Notebook: residue substitutions in a 65-residue minibinder against a bacterial sigma factor

The target is a Sigma-70 family RNA polymerase sigma factor from Bacteria candidate phyla; the sequence shown may be one domain of it.

Target sequence: MALSETNIQELIEACQAGDRNAFEPIFHQFVDKIFKYVFFRIGSDHEETKDLTAEIFAEAYFSLPRYQPDPQVRFSAWLYAIARHVVADYHREHYRHPRVDLSEAAWANIVDNRPDELIEVIQEEKFELTIQKIKCLPPVTQEIMHLKLTEGLNHTEIARIIGKSAGHTRLLLHRGLKQLRKLIDESS

Starting binder sequence: MKKVLMKYYRKFLKIISKLREKGKEEMVELFKEELEKRGAEVTDAHSRFFELLLEYAIKIDDIFN

All structures here are computed models, and whether a substitution strengthens, weakens or preserves binding is likewise a computed judgement, not a measurement.

Trial 1. The starting design serves as the first reference, and each later trial is compared with the best design so far. The substitution is A45L, in helix 3 of the binder. In the reference, A45 is a small side chain resting against R20 of the target. Put simply, A45L is predicted to make this binder stick to the target much less tightly. The reference stays as it is. The model finds no reliable placement for L45, so its new contacts cannot be read. A likely reason is size: leucine is much bulkier than alanine, and the space beside R20 may not admit it.

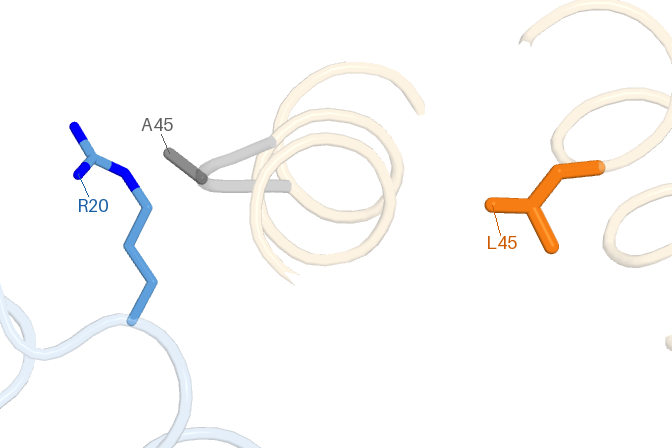
Close-up of A45L, laid onto the earlier design's pose, with the old side chain in gray, the new one in orange and the target's R20 in blue. Here and below, any dashes link polar atoms that lie close in one sampled model; some don't hold up in repeat predictions, and the text doesn't count them.

Trial 2. The substitution is Y56I, also in helix 3. In the reference, the ring of Y56 packs against F27, V31 and F35 of the target, and the residue also hydrogen-bonds to D32. In silico, the Y56I variant's affinity declines relative to the reference, which is kept. I56 has no trustworthy position in the model, so what it touches is unknown. The probable cause is that isoleucine, though greasy, has neither an aromatic ring for the target's phenylalanines nor a polar group for D32.

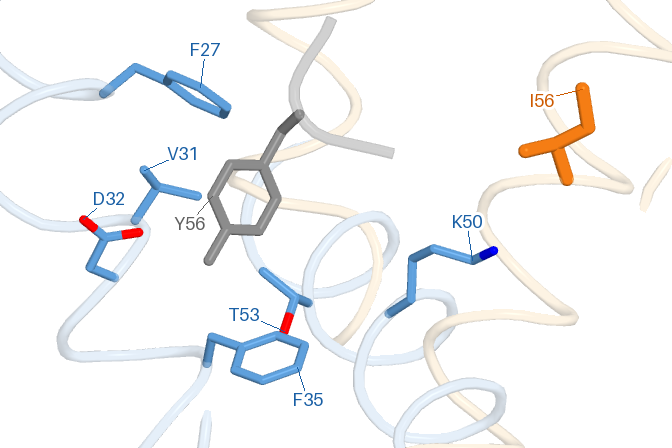
Close-up of Y56I, laid onto the earlier design's pose, with F27, V31, D32, F35, K50 and T53 of the target.

Trial 3. Two helix 3 substitutions come together: A45S and I60S. A45 sits against R20 of the target, while I60 packs on F35 and on the K50 side chain. Swapped into the reference, the A45S and I60S pair is predicted to impair binding to the target severely. The reference is unchanged. Neither serine is placed with confidence, and the trial cannot say which one does more harm. Serine is small and polar, so a plausible contributor is the loss of I60's greasy surface against F35.

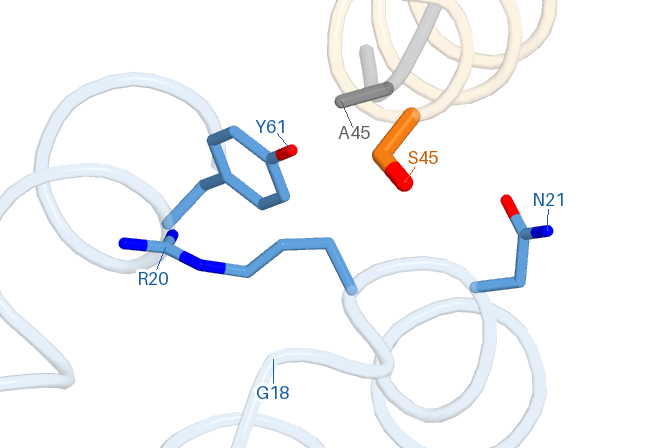
Close-up of A45S, with G18, R20, N21 and Y61 of the target.

Trial 4. The substitution is K59I, in helix 3. K59 of the reference forms a salt bridge with D32 of the target, the same aspartate that Y56 hydrogen-bonds. Put simply, K59I is predicted to make this binder stick to the target far less tightly, and the reference carries on as before. The modelled position of I59 is too uncertain to give contacts. The simplest inference is electrostatic: isoleucine has no charge with which to answer D32.

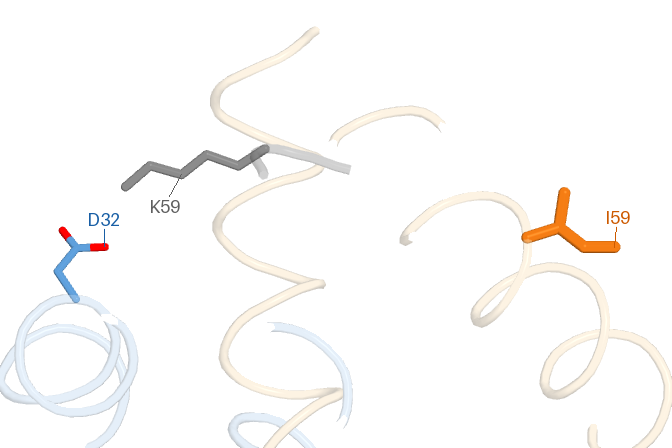
Close-up of K59I, laid onto the earlier design's pose, with D32 of the target.

Trial 5. Two substitutions are made, Y9F in helix 1 and F64Y near the end of helix 3. Y9 has no steady contact with the target; F64 packs on F35 and H46. In silico, the affinity of the Y9F and F64Y variant improves over the reference, and this double variant becomes the new reference. F9 now packs on F62 of the target, as does its neighbor M6, while Y64 keeps the F35 and H46 contacts. There are losses too: K14 gives up a salt bridge with D51, and H46 of the binder gives up its packing on R20 and its hydrogen bond to Y61. Extra greasy contact with F62 may help, but the pair does not show which substitution matters.

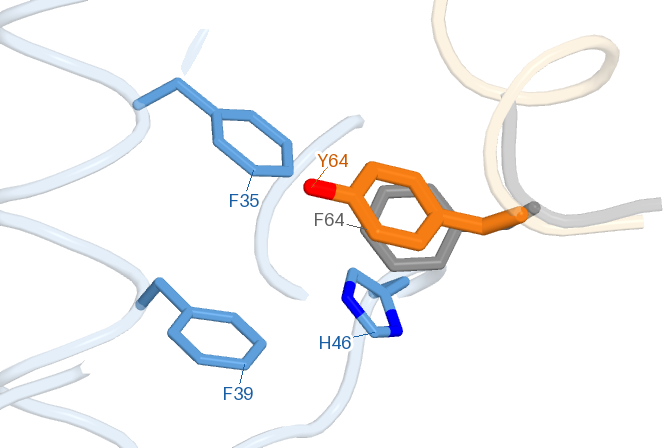
Close-up of F64Y, with F35, F39 and H46 of the target.

Trial 6. The substitutions are K2E in helix 1 and, again, A45L in helix 3. K2 only grazes F62 of the target, and A45 rests on R20. Swapped into the reference, the K2E and A45L pair is predicted to impair binding to the target, so neither is carried forward. This time L45 is placed, and it still packs on R20; E2 packs on F62. Elsewhere, M6 and F9 both lose F62, F9 moves onto A54, and R10 loses its packing on E55. Leucine's bulk at position 45 remains a reasonable suspect, since A45L also does badly alone in trial 1, but K2E may share the blame.

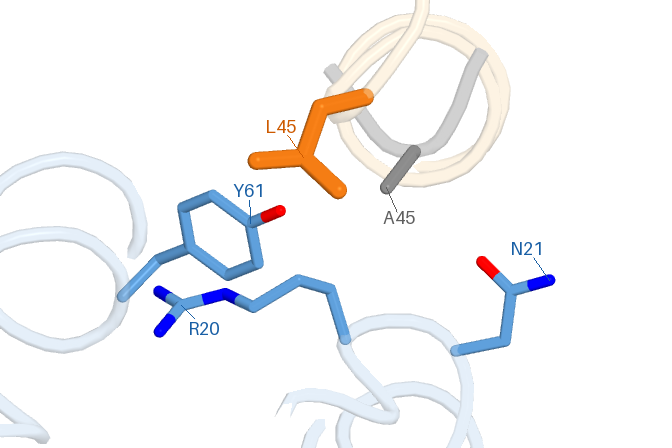
Close-up of A45L, with R20, N21 and Y61 of the target.

Trial 7. Two helix 1 substitutions are paired: L5N and S17D. L5 packs on F62 of the target, and S17 makes only marginal contact with K50. Put simply, L5N with S17D is predicted to make this binder stick to the target less tightly. The reference stands. N5 and D17 both end without a steady target contact, and M6 also comes away from F62. H46 regains R20 and Y61, which evidently does not compensate. The likeliest weakness is that polar asparagine is a poor partner for the aromatic ring of F62, although S17D is not separated from it.

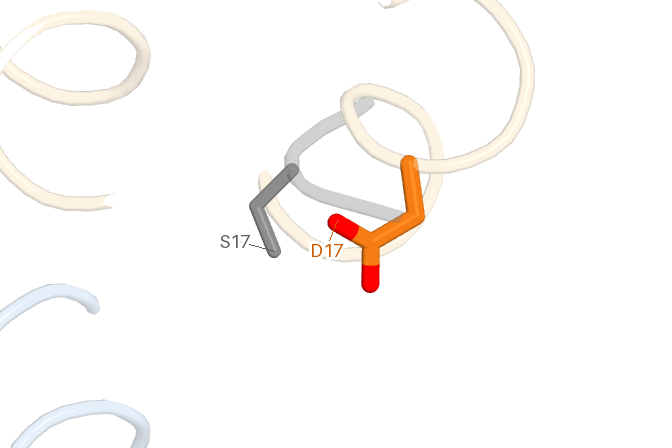
Close-up of S17D, with the old binder laid onto the new pose; no target residue lies close enough to be drawn.

Trial 8. Helix 3 receives F49Y and D61P. F49 is surrounded by F23, F57, A58 and Y61 of the target. D61 forms a salt bridge with K50, though it also sits near the like-charged E47. In silico, the affinity of the F49Y and D61P variant declines steeply relative to the reference, which remains in place. Neither new residue has a dependable position. Proline commonly disrupts helices and cannot form the salt bridge to K50, so D61P is a plausible culprit; the contribution of F49Y cannot be separated.

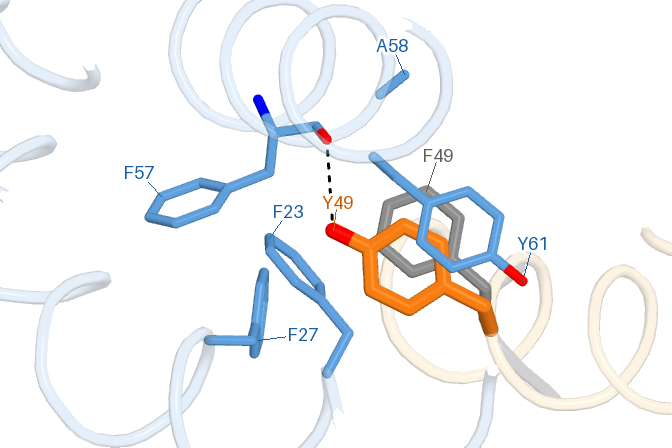
Close-up of F49Y, with F23, F27, F57, A58 and Y61 of the target.

Trial 9. The substitutions are M6K in helix 1 and L53N in helix 3. M6 packs on E59 and F62 of the target; L53 packs on F27 and A54. Swapped into the reference, the M6K and L53N pair is predicted to boost binding to the target, and both are carried forward in a new reference. K6 forms a salt bridge with E59 and still packs on F62, at the price of sitting near the like-charged R66. N53 keeps F27 but loses A54. K14 regains its salt bridge with D51, while F9 and H46 lose F62. The new charge pairing with E59 is an attractive explanation, but the effect of L53N is not isolated.

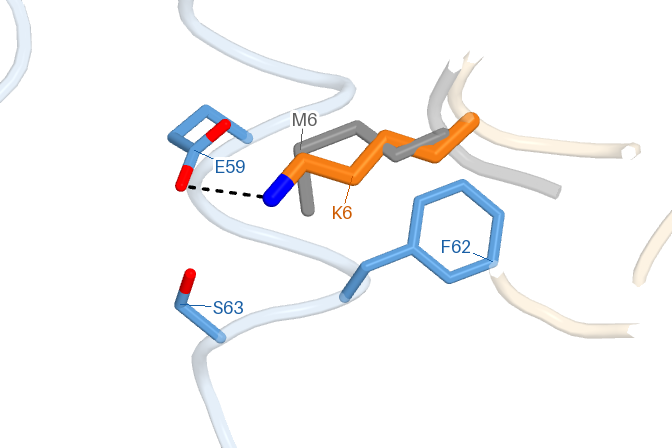
Close-up of M6K, with E59, F62 and S63 of the target.

Trial 10. The substitution is V42E, in the loop before helix 3. V42 has no steady contact with the target. Put simply, V42E is predicted to make this binder stick to the target far less tightly, and the reference is retained. E42 cannot be placed reliably, and the reference's contacts do not explain the result. One possibility is that the greasy valine supports the binder's own fold, where a charged glutamate would be unwelcome.

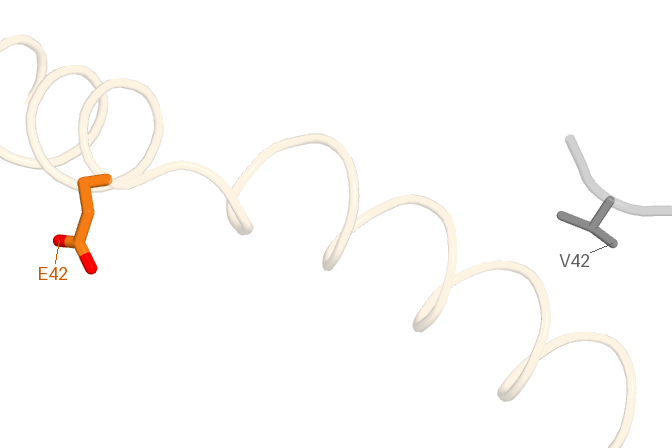
Close-up of V42E, laid onto the earlier design's pose; no target residue lies close enough to be drawn.

Trial 11. The substitution is Y64F, which returns position 64 to its starting residue while leaving the rest of the reference alone. Y64 packs on F35 and H46 of the target. In silico, the Y64F variant's affinity declines sharply relative to the reference, so Y64 stays. F64 has no dependable placement here. The two side chains differ only by a hydroxyl group, so that polar group probably matters in this sequence, though the listed contacts do not show how.

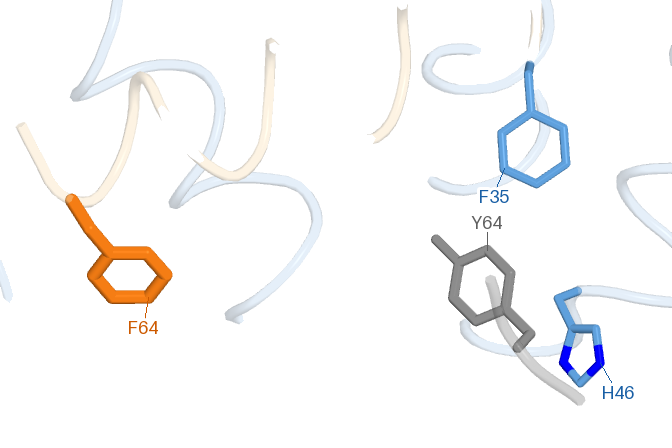
Close-up of Y64F, laid onto the earlier design's pose, with F35 and H46 of the target.

Trial 12. Helix 1 takes L5H and F9W together. L5 packs on F62 of the target, and F9 packs on A58. Swapped into the reference, the L5H and F9W pair is predicted to impair binding to the target badly. The reference does not change. H5 loses steady contact, whereas W9 holds A58 and adds F62. L13 and N53 both gain A54, but K14 loses its salt bridge with D51. As with L5N in trial 7, a more polar residue at position 5 gives up the greasy contact with F62, which may be part of the cause; the larger ring at position 9 may be another.

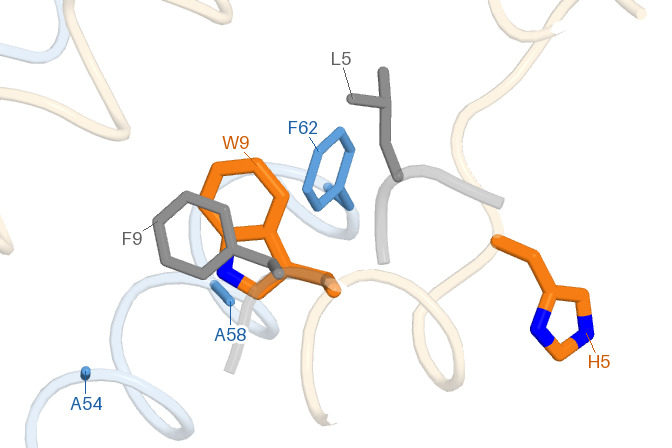
Close-up of F9W and L5H, with A54, A58 and F62 of the target.

Trial 13. The substitution is E51R, in helix 3. E51 makes no steady contact with the target. Put simply, E51R is predicted to make this binder stick to the target about as before. The reference is kept. R51 also has no steady target contact, and the only listed change is that R48 now packs on N21. The likely reading is that position 51 is far enough from the target for even a reversal of charge to matter little.

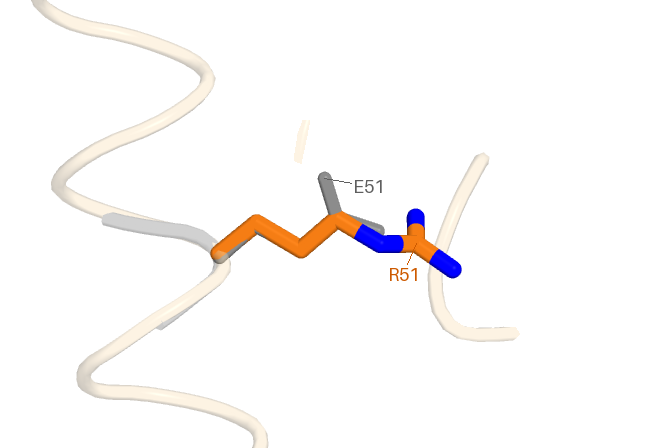
Close-up of E51R; no target residue lies close enough to be drawn.

Trial 14. The substitution is K14H, in helix 1. K14 packs on D51 of the target and forms a salt bridge with it. In silico, the K14H variant's affinity improves over the reference, and H14 enters a new reference. H14 still packs on D51 and replaces the salt bridge with a hydrogen bond. H46 of the binder regains F62, and K6 is no longer close to R66. Histidine can offer D51 both a polar group and a flat ring, which may suit the site, but the contacts alone do not explain why it should surpass lysine.

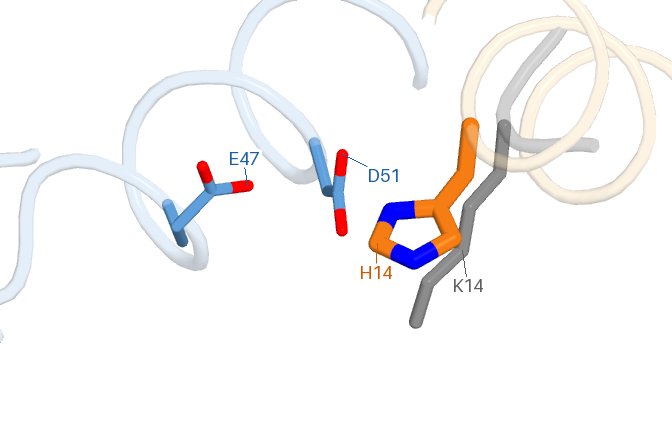
Close-up of K14H, with E47 and D51 of the target.

Trial 15. Helix 3 receives A45S and N53L, the latter restoring the starting residue at position 53. A45 packs on R20 of the target, and N53 packs on F27. Swapped into the reference, the A45S and N53L pair is predicted to impair binding to the target severely, and the reference is left as it was. S45 has only slight contact with R20 and Y61. L53 keeps F27 and recovers A54, yet K6 leaves E59 and F62 for a salt bridge with D89. The weakened contact at position 45 and the loss of K6's partners may both contribute; the pair does not separate them.

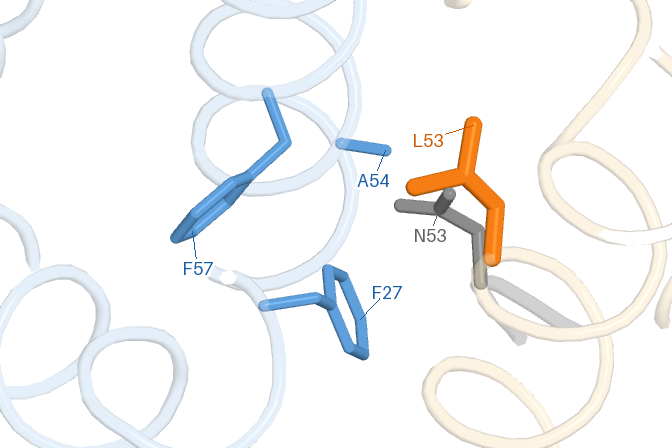
Close-up of N53L, with F27, A54 and F57 of the target.

The overall best is therefore the variant from trial 14, which differs from the starting design by M6K, Y9F, K14H, L53N and F64Y. It is predicted to bind far more tightly than the starting design.

Final binder sequence: MKKVLKKYFRKFLHIISKLREKGKEEMVELFKEELEKRGAEVTDAHSRFFELNLEYAIKIDDIYN

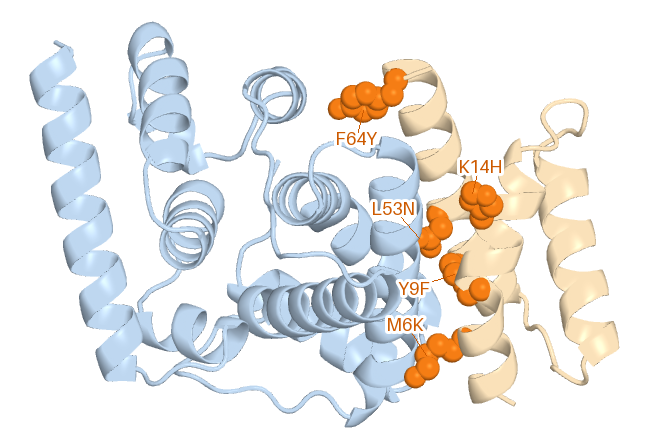
The whole final complex, with the target in pale blue, the binder in pale orange and the side chains that differ from the start as orange spheres.

What this target wants from a binder, as far as these predictions go, is a greasy, aromatic-friendly face bordered by well-matched charges.

Helix 3 carries much of the interface. The predictions favor a tyrosine at 56, which offers a ring to F27, V31 and F35 and a hydrogen bond to D32, and a positive charge at 59 for the same aspartate. Position 45, beside R20, favors a small, nonpolar alanine: leucine fares badly alone, and both leucine and serine fare badly in pairs. F49 and L52 supply greasy contact with the target's F23, F27 and neighboring residues, although L52 is never varied and F49 is varied only alongside a proline. At 64, tyrosine is favored over phenylalanine in the improved sequence. Asparagine at 53 appears in the best design, but its own effect is never isolated.

On helix 1, a greasy residue at 5 suits F62; both polar replacements lose that contact, each within a losing pair. Lysine at 6 can pair with E59, and histidine at 14 is favored over lysine beside D51. R10 and R48 also face acidic target residues, so keeping their positive charge seems sensible, though neither is tested.

The things to avoid are bulk against R20, uncharged residues opposite D32, and, more tentatively, proline within helix 3 or polar residues facing F62. Distance from the target is not a guarantee of freedom: position 51 tolerates a reversed charge, while V42, equally without steady target contact, does not tolerate glutamate.